Side-chain substitutions in a nanobody modelled against a Uma2 family endonuclease

The starting design is a 118-residue nanobody (VHH) set against a Uma2 family endonuclease from Streptomycetaceae, whose sequence here may represent a single domain. Both chains are numbered sequentially, without an antibody numbering scheme.

Target: MTERTVYEHLRKYAAELVPAEGVGYPEISHGQIVMMMSPVKRHELAARRLRRQLDDQVGRTNPGYIAETGPQVESVPLGIMRRPDLVVIPEASLEEEGENVDASEVLLVAEIVSRTNPENDYVGKMRDYPAMKIPHYLIIDPRTGTCHHHARPVGCGDQARYDKSRDYDFGEVITIGEWTVDSGEFLRYGASSS

Starting design: QVQLVESGGGLVQPGGSLRLSCVASGFTVSVQNMNWFRQAPGKEREFVAGVLWGSDKTYYADSVKGRFTVSRDDAKNTVYLQMNSLKPEDTGVYYCKRSSDFLVPPLWGQGTQVTVSS

This is the structural model for those sequences.
Amino acid sequence: MTERTVYEHLRKYAAELVPAEGVGYPEISHGQIVMMMSPVKRHELAARRLRRQLDDQVGRTNPGYIAETGPQVESVPLGIMRRPDLVVIPEASLEEEGENVDASEVLLVAEIVSRTNPENDYVGKMRDYPAMKIPHYLIIDPRTGTCHHHARPVGCGDQARYDKSRDYDFGEVITIGEWTVDSGEFLRYGASSS
Amino acid sequence: QVQLVESGGGLVQPGGSLRLSCVASGFTVSVQNMNWFRQAPGKEREFVAGVLWGSDKTYYADSVKGRFTVSRDDAKNTVYLQMNSLKPEDTGVYYCKRSSDFLVPPLWGQGTQVTVSS
């Protein structure tokens, strides 16, 4: 059974899953269904503020592109489907019928780390996004008040990685090519000592 | 040797002013973004102000807007923080930080103490 055939089977199965209360929609990676917790308010606010900051800039530098929340991203040959918190894509990609955007159309994905299970963003997606050749991966971590920008996917398959990384503390301006993100707009999760 | 050295801290009464300096040395490339952070006793380090190197754009935490001004002097490779109308809650160790960039790791200074006592 090929990786494509396994992925197609898992995609059909995942599309029919009804997540339990408090559980987010499934992702697919490396022959597995990956389930996530539903986001909390500060997670959703971070995604909204990030979209607001990027959308105007992206439209000016890359006509026809948008920053958007919600689109699913897939690579059928790799058997990967992920649900990034934000994508930068051509708006035309959303005019086509279907549920998934092909990874080859994506300029940037961003993930806001949930209170739990950071391994998905720091390990799983750090493996998957460069294999999918997505030029930019931005991690926003409200647990620690940090951001991490990864760029320049190199290598193939299991050898794929990002060649460049930059780390920031909340408050700093993040630069991504011609785009900027004011990370002072993100709130840490409400913890008295973290 | 690549380093950032803060100076200008001290004891000041509420309502007073201080000017902090952050001298960069040991690197031959333009500084990317320069930032000031502070840490009060028992609290986490927090952002204060920042400036984009190569532009005039500046950023401030809400708690210091209108009172603090960050600036730079390219000829001296120095970043300043002018702190006016100081309050007891401004007390802490002030750190200069170079943001990370391509092939340029983030860099912290050792800090300078600012004490605002009534």

The nanobody sits mainly along the target's strands between K164 and V173. In CDR3, F102 rests on target K164 and R166, D101 forms a salt bridge with R166, and S100 lies against R166 while hydrogen-bonding to the backbone of D167. Binder K97 pairs with the acidic D169 and E172, and N35 and S99 also hydrogen-bond to E172. In CDR2, L52 and Y59 cover target V173. From the framework, F37 lies over D169 and E172, F47 meets G171, and E44 pairs with R188.

All structures are models, and every gain, loss or retention of binding is computed rather than measured. Each design is built from, and compared with, the reference: the best design so far, initially the starting one. Substitutions are always in the binder.

Design 1. N35H in CDR1 and S99M in CDR3 replace two small polar residues that hydrogen-bond to target E172. The modelled interaction gets weaker, and the pair is not kept. The complex is too uncertain for new contacts to be assigned. Methionine cannot replace the serine hydroxyl and histidine is bulkier than asparagine, so either could disturb the bonding around E172.

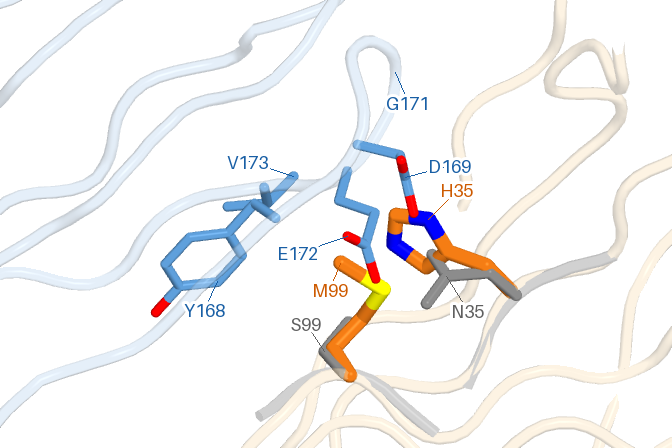
N35H and S99M laid onto the reference pose near target D169, E172 and V173, with old side chains gray, new ones orange and target residues blue. Here and below, any dashes link polar atoms that lie close in one sampled model; the text counts only contacts that most of the models share.

Design 2. Y59V shortens the CDR2 tyrosine that lies against target V173. It comes out behind in the prediction, with no dependable binding geometry. Valine is hydrophobic, but it probably lacks the reach and broad face with which the ring covers V173.

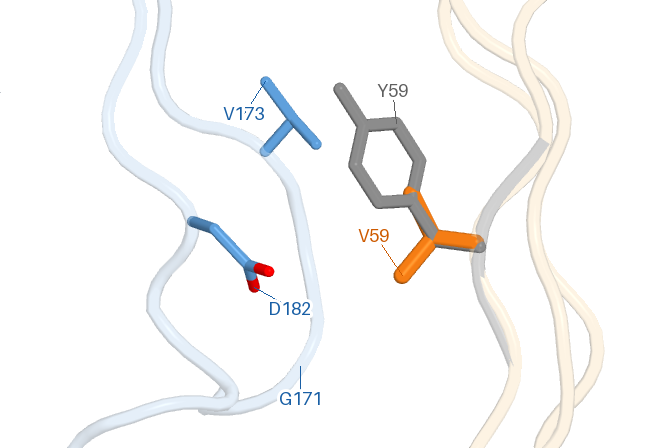
Y59V laid onto the reference pose, with target G171, V173 and D182.

Design 3. Y59D puts a short acid in place of the same ring over target V173. Predicted binding is weaker, and the nanobody's placement is again uncertain. The likely costs are the lost aromatic surface and a charge that suits neither the nonpolar V173 nor the nearby target D182.

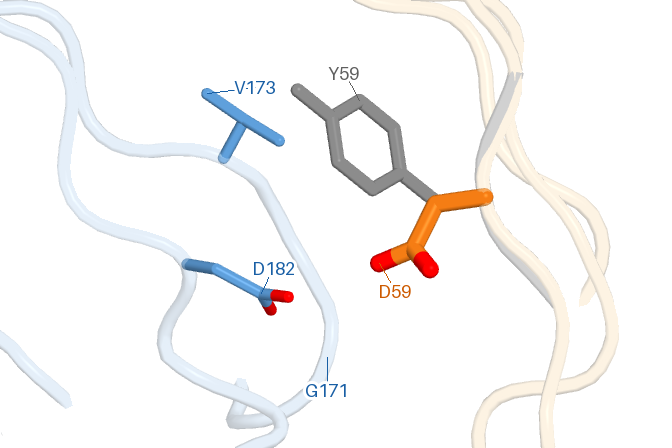
Y59D laid onto the reference pose, with target G171, V173 and D182.

Design 4. D101Y exchanges the CDR3 aspartate that pairs with target R166 for a large neutral ring. This design falls behind the reference in the prediction and yields no reliable contacts. Tyrosine can stack on arginine, but here that apparently does not make up for a compact salt bridge.

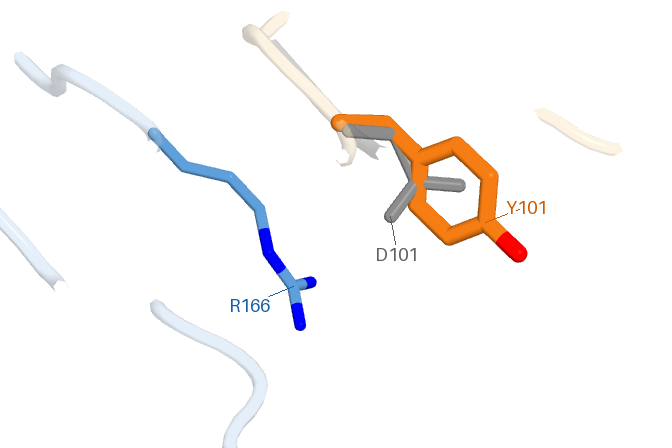
D101Y laid onto the reference pose, beside target R166.

Design 5. S100D and D101V together shift the acid one place along CDR3. In the reference, S100 touches target R166 and bonds to the D167 backbone, while D101 pairs with R166. The modelled interaction weakens, and no trustworthy arrangement emerges. An acid at 100 may be poorly placed to take over the salt bridge, although the two substitutions cannot be judged separately.

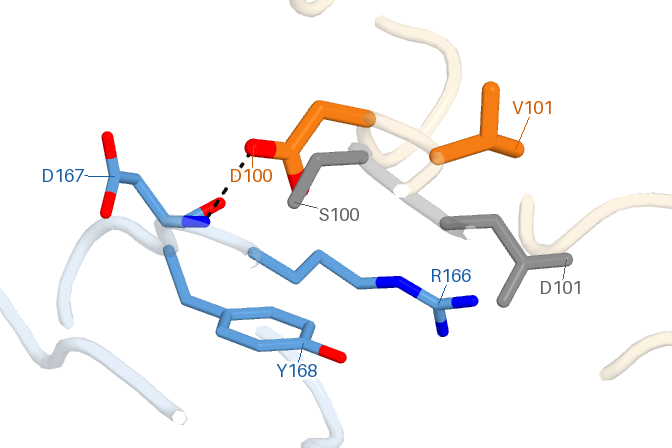
S100D and D101V, with target R166, D167 and Y168.

Design 6. Y59I and F102L make two aromatic residues aliphatic: Y59 over target V173, and F102 against K164 and R166. The pair comes out behind in the prediction, with the interface unresolved. Greasy side chains may be poor stand-ins for these flat rings. The earlier results at 59 make Y59I a plausible contributor, but the share of F102L is unknown.

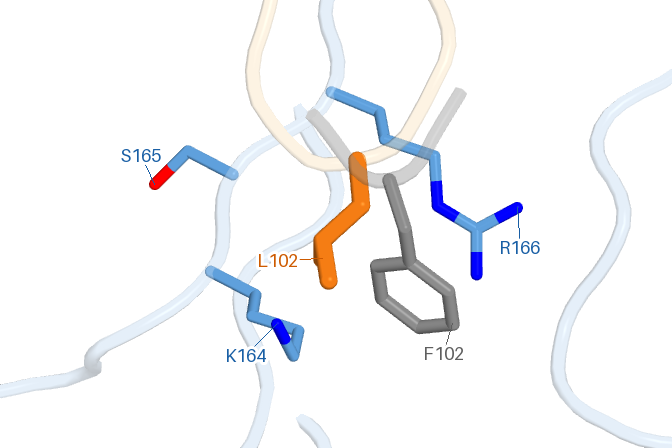
F102L laid onto the reference pose, with target K164, S165 and R166.

Design 7. F102Q replaces the ring lying on target K164 and R166 with a neutral amide. Predicted binding is weaker, and the model does not settle on a position for the nanobody. Glutamine presumably gives up the ring's contact surface without offering enough in return to these basic residues.

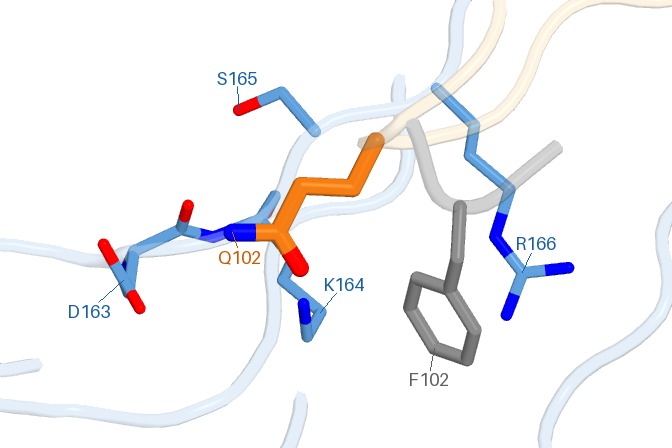
F102Q laid onto the reference pose, with target D163, K164, S165 and R166.

Design 8. L52K puts a flexible, charged side chain where leucine in CDR2 meets target V173. The modelled interaction gets weaker, leaving no contacts that can be trusted. Lysine is likely a poor partner for valine, as it trades a branched hydrophobic tip for a charge that prefers water.

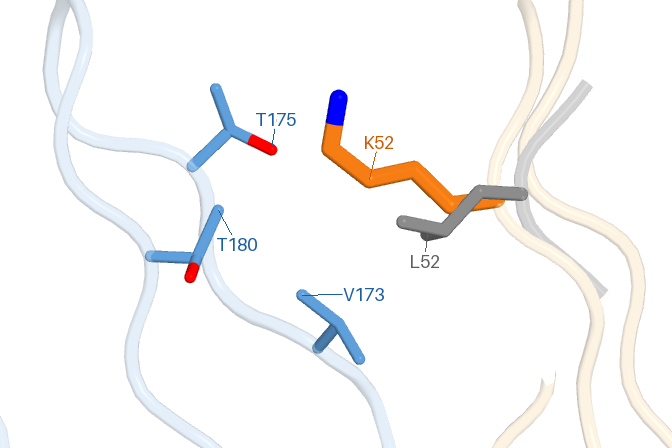
L52K, with target V173, T175 and T180.

Design 9. F102D places a short acid at the position whose ring rests on target K164 and R166. It comes out ahead in the prediction and becomes the reference. D102 lies against R166 and forms a salt bridge with it, while the K164 contact and the bridge from D101 to R166 drop out. Since neutral glutamine did not help here, the gain probably comes from negative charge facing a basic patch.

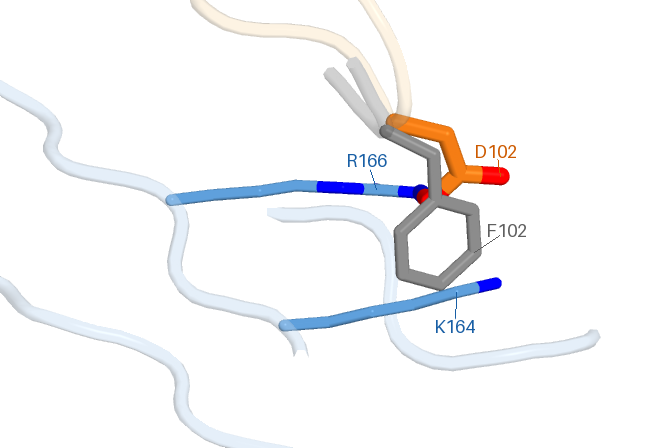
F102D, with target K164 and R166.

Design 10. N33S shortens a CDR1 asparagine that only grazes target V173 and T175. Predicted binding is much weaker, and the docking becomes uncertain. Such light contacts do not explain so large a loss. N33 may help to organize the binder's own surface.

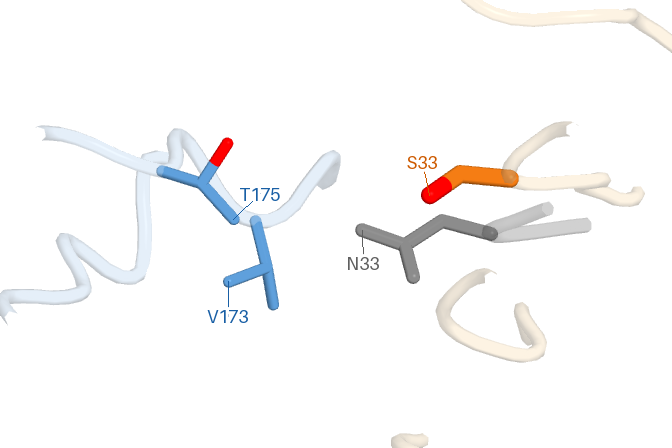
N33S, with target V173 and T175.

Design 11. S100R introduces a long basic side chain where serine touches target R166 and bonds to the D167 backbone. The design falls far behind in the prediction, without a credible bound arrangement. Arginine probably crowds this close approach to the strand and brings positive charge up against R166.

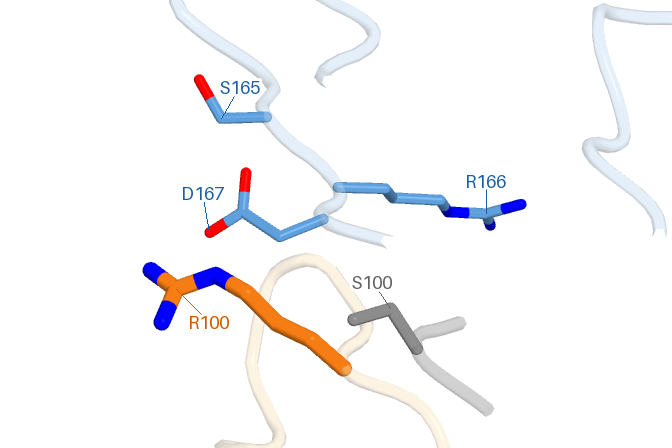
S100R, with target S165, R166 and D167.

Design 12. L103G removes a CDR3 side chain that has no consistent contact with the target. The modelled interaction gets stronger, and this design, carrying F102D and L103G, is the new reference. G103 makes no steady contact either, but D101 regains its salt bridge with target R166 and D102 adds one with K164, while S100 loses its bond to the D167 backbone. Glycine plausibly frees the loop to present both acids to the basic patch.

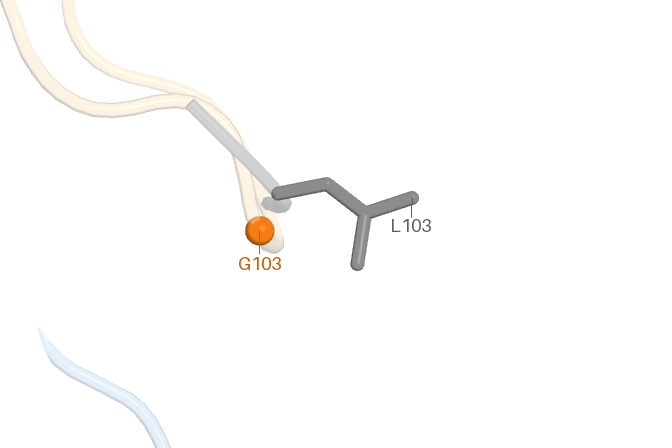
L103G, with no target residue close enough to be drawn.

Design 13. W53E replaces a CDR2 tryptophan that has no lasting contact with the target. Predicted binding is weaker, so the substitution is dropped. E53 also stays off the interface. Elsewhere, S100 recovers its bond to the target D167 backbone, but D102 loses its bridge to K164 and Y59 loses a contact it had with target D182. The effect seems indirect, perhaps a small shift in how the nanobody sits.

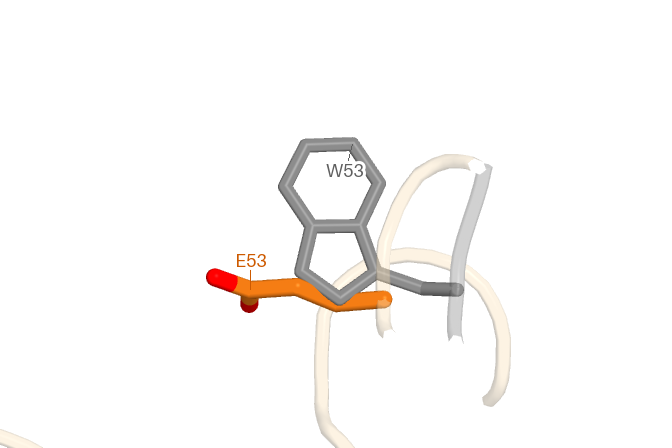
W53E, with no target residue close enough to be drawn.

Design 14. V31D in CDR1 and W53G in CDR2 remove two hydrophobic side chains, neither of which steadily touches the target. The pair comes out ahead in the prediction and joins F102D and L103G in the reference. Neither new residue engages the target, so the contacts do not explain the gain, and it cannot be credited to either substitution alone.

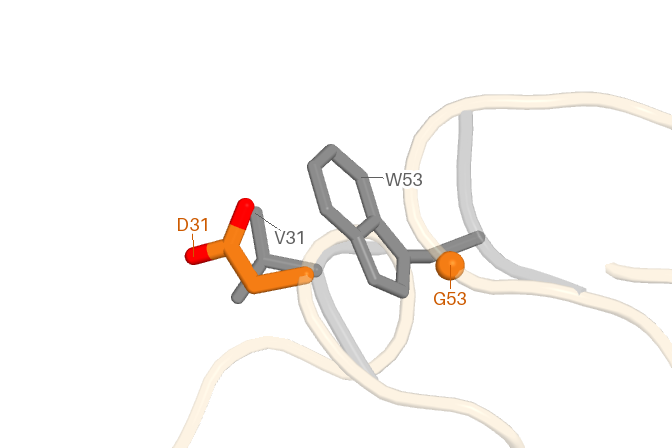
V31D and W53G, with no target residue close enough to be drawn.

Design 15. S99R and D102N alter the serine bonded to target E172 and the aspartate paired with K164 and R166. The modelled interaction gets much weaker. R99 lies against target R166 and Y168 and hydrogen-bonds to T175, with its positive charge close to that of R166. N102 bonds to the target S165 backbone instead of forming salt bridges. Binder N35 now presses on E172, and S100 leaves R166. Repulsion, the lost bond to E172 and the lost charge pairs could all contribute, and the new contacts apparently do not compensate.

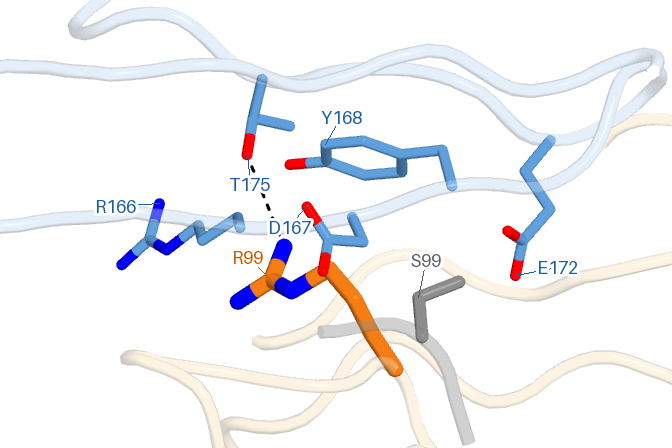
S99R, with target R166, D167, Y168, E172 and T175.

Design 16. D102Y returns an aromatic ring to the position that bridges target K164 and R166. Predicted binding is weaker than for the reference. Y102 rests on both residues, as the original phenylalanine did, but forms no salt bridge. This supports the inference that the patch rewards negative charge more than aromatic surface.

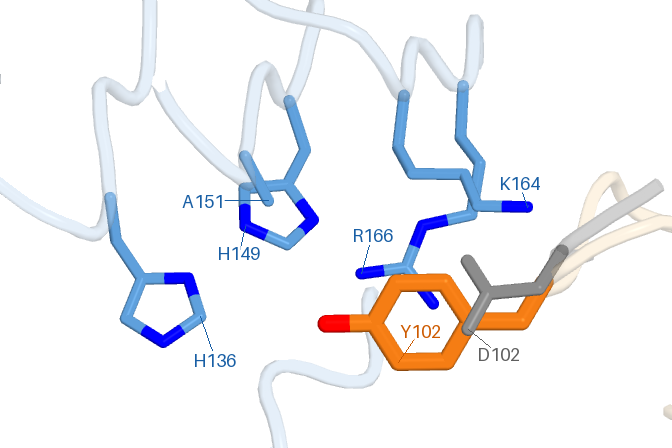
D102Y, with target K164 and R166 and the nearby H136, H149 and A151.

Design 17. S99F swaps the hydroxyl bonded to target E172 for a bulky nonpolar ring. It comes out far behind in the prediction, and its placement is unreliable. Together with the methionine and arginine designs, this single substitution suggests that position 99 needs a small hydrogen-bond donor.

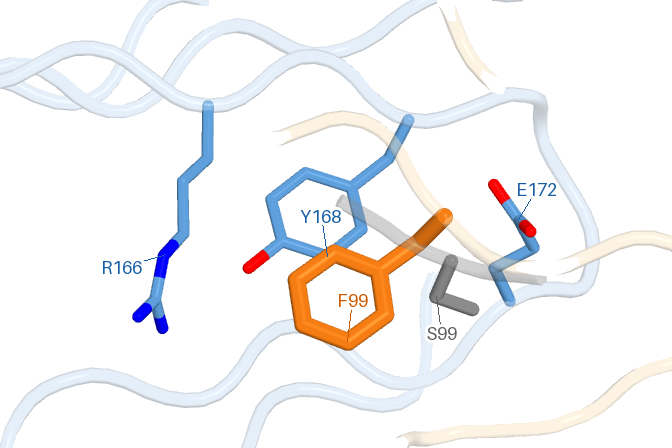
S99F, with target R166, Y168 and E172.

Design 18. D101E lengthens the acid paired with target R166 by one methylene group. The modelled interaction gets weaker, and the reference stands. E101 only brushes target S165 and R166, and the salt bridge is gone. The charge is unchanged, so side-chain length and geometry appear to matter as well.

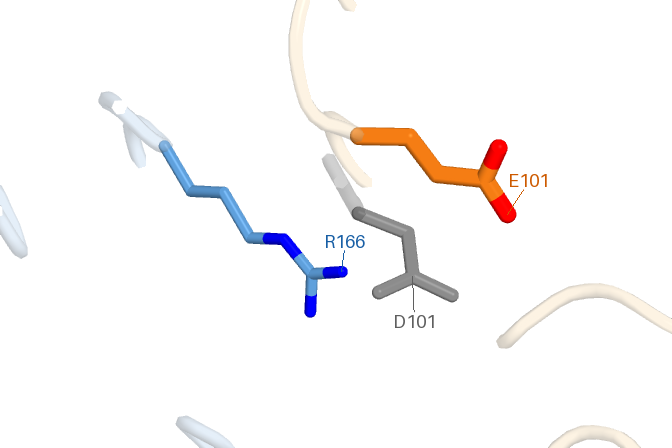
D101E, beside target R166.

The best design overall is design 14, which carries V31D, W53G, F102D and L103G. Its predicted binding is much stronger than that of the starting design, and its interface is modelled with moderate confidence.

Final design: QVQLVESGGGLVQPGGSLRLSCVASGFTVSDQNMNWFRQAPGKEREFVAGVLGGSDKTYYADSVKGRFTVSRDDAKNTVYLQMNSLKPEDTGVYYCKRSSDDGVPPLWGQGTQVTVSS

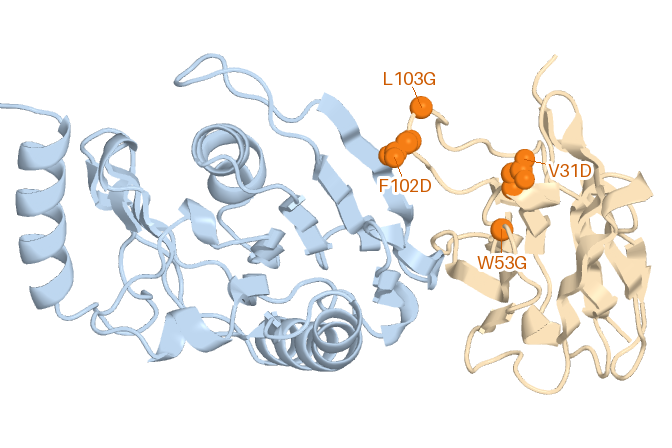
The whole final complex, with the target pale blue, the binder pale orange and the side chains that differ from the start as orange spheres.

Against this target, the predictions favor aspartates at binder positions 101 and 102, facing the basic K164 and R166, followed by glycine at 103. They favor small polar residues at 99, which bonds to target E172, and at 100, beside R166. Over target V173 they favor leucine at 52 and tyrosine at 59, with asparagine retained at 33. The final model also keeps binder N35, F37 and K97 around the acidic D169 and E172, F47 on G171, and E44 paired with R188, although none of these is tested alone. D31 and G53 are favored only as a pair. The predictions argue against bulky or basic residues at 99 and 100, neutral residues at 101 and 102, longer or shorter replacements such as D101E and N33S, glutamate at 53, and charged or undersized side chains over V173.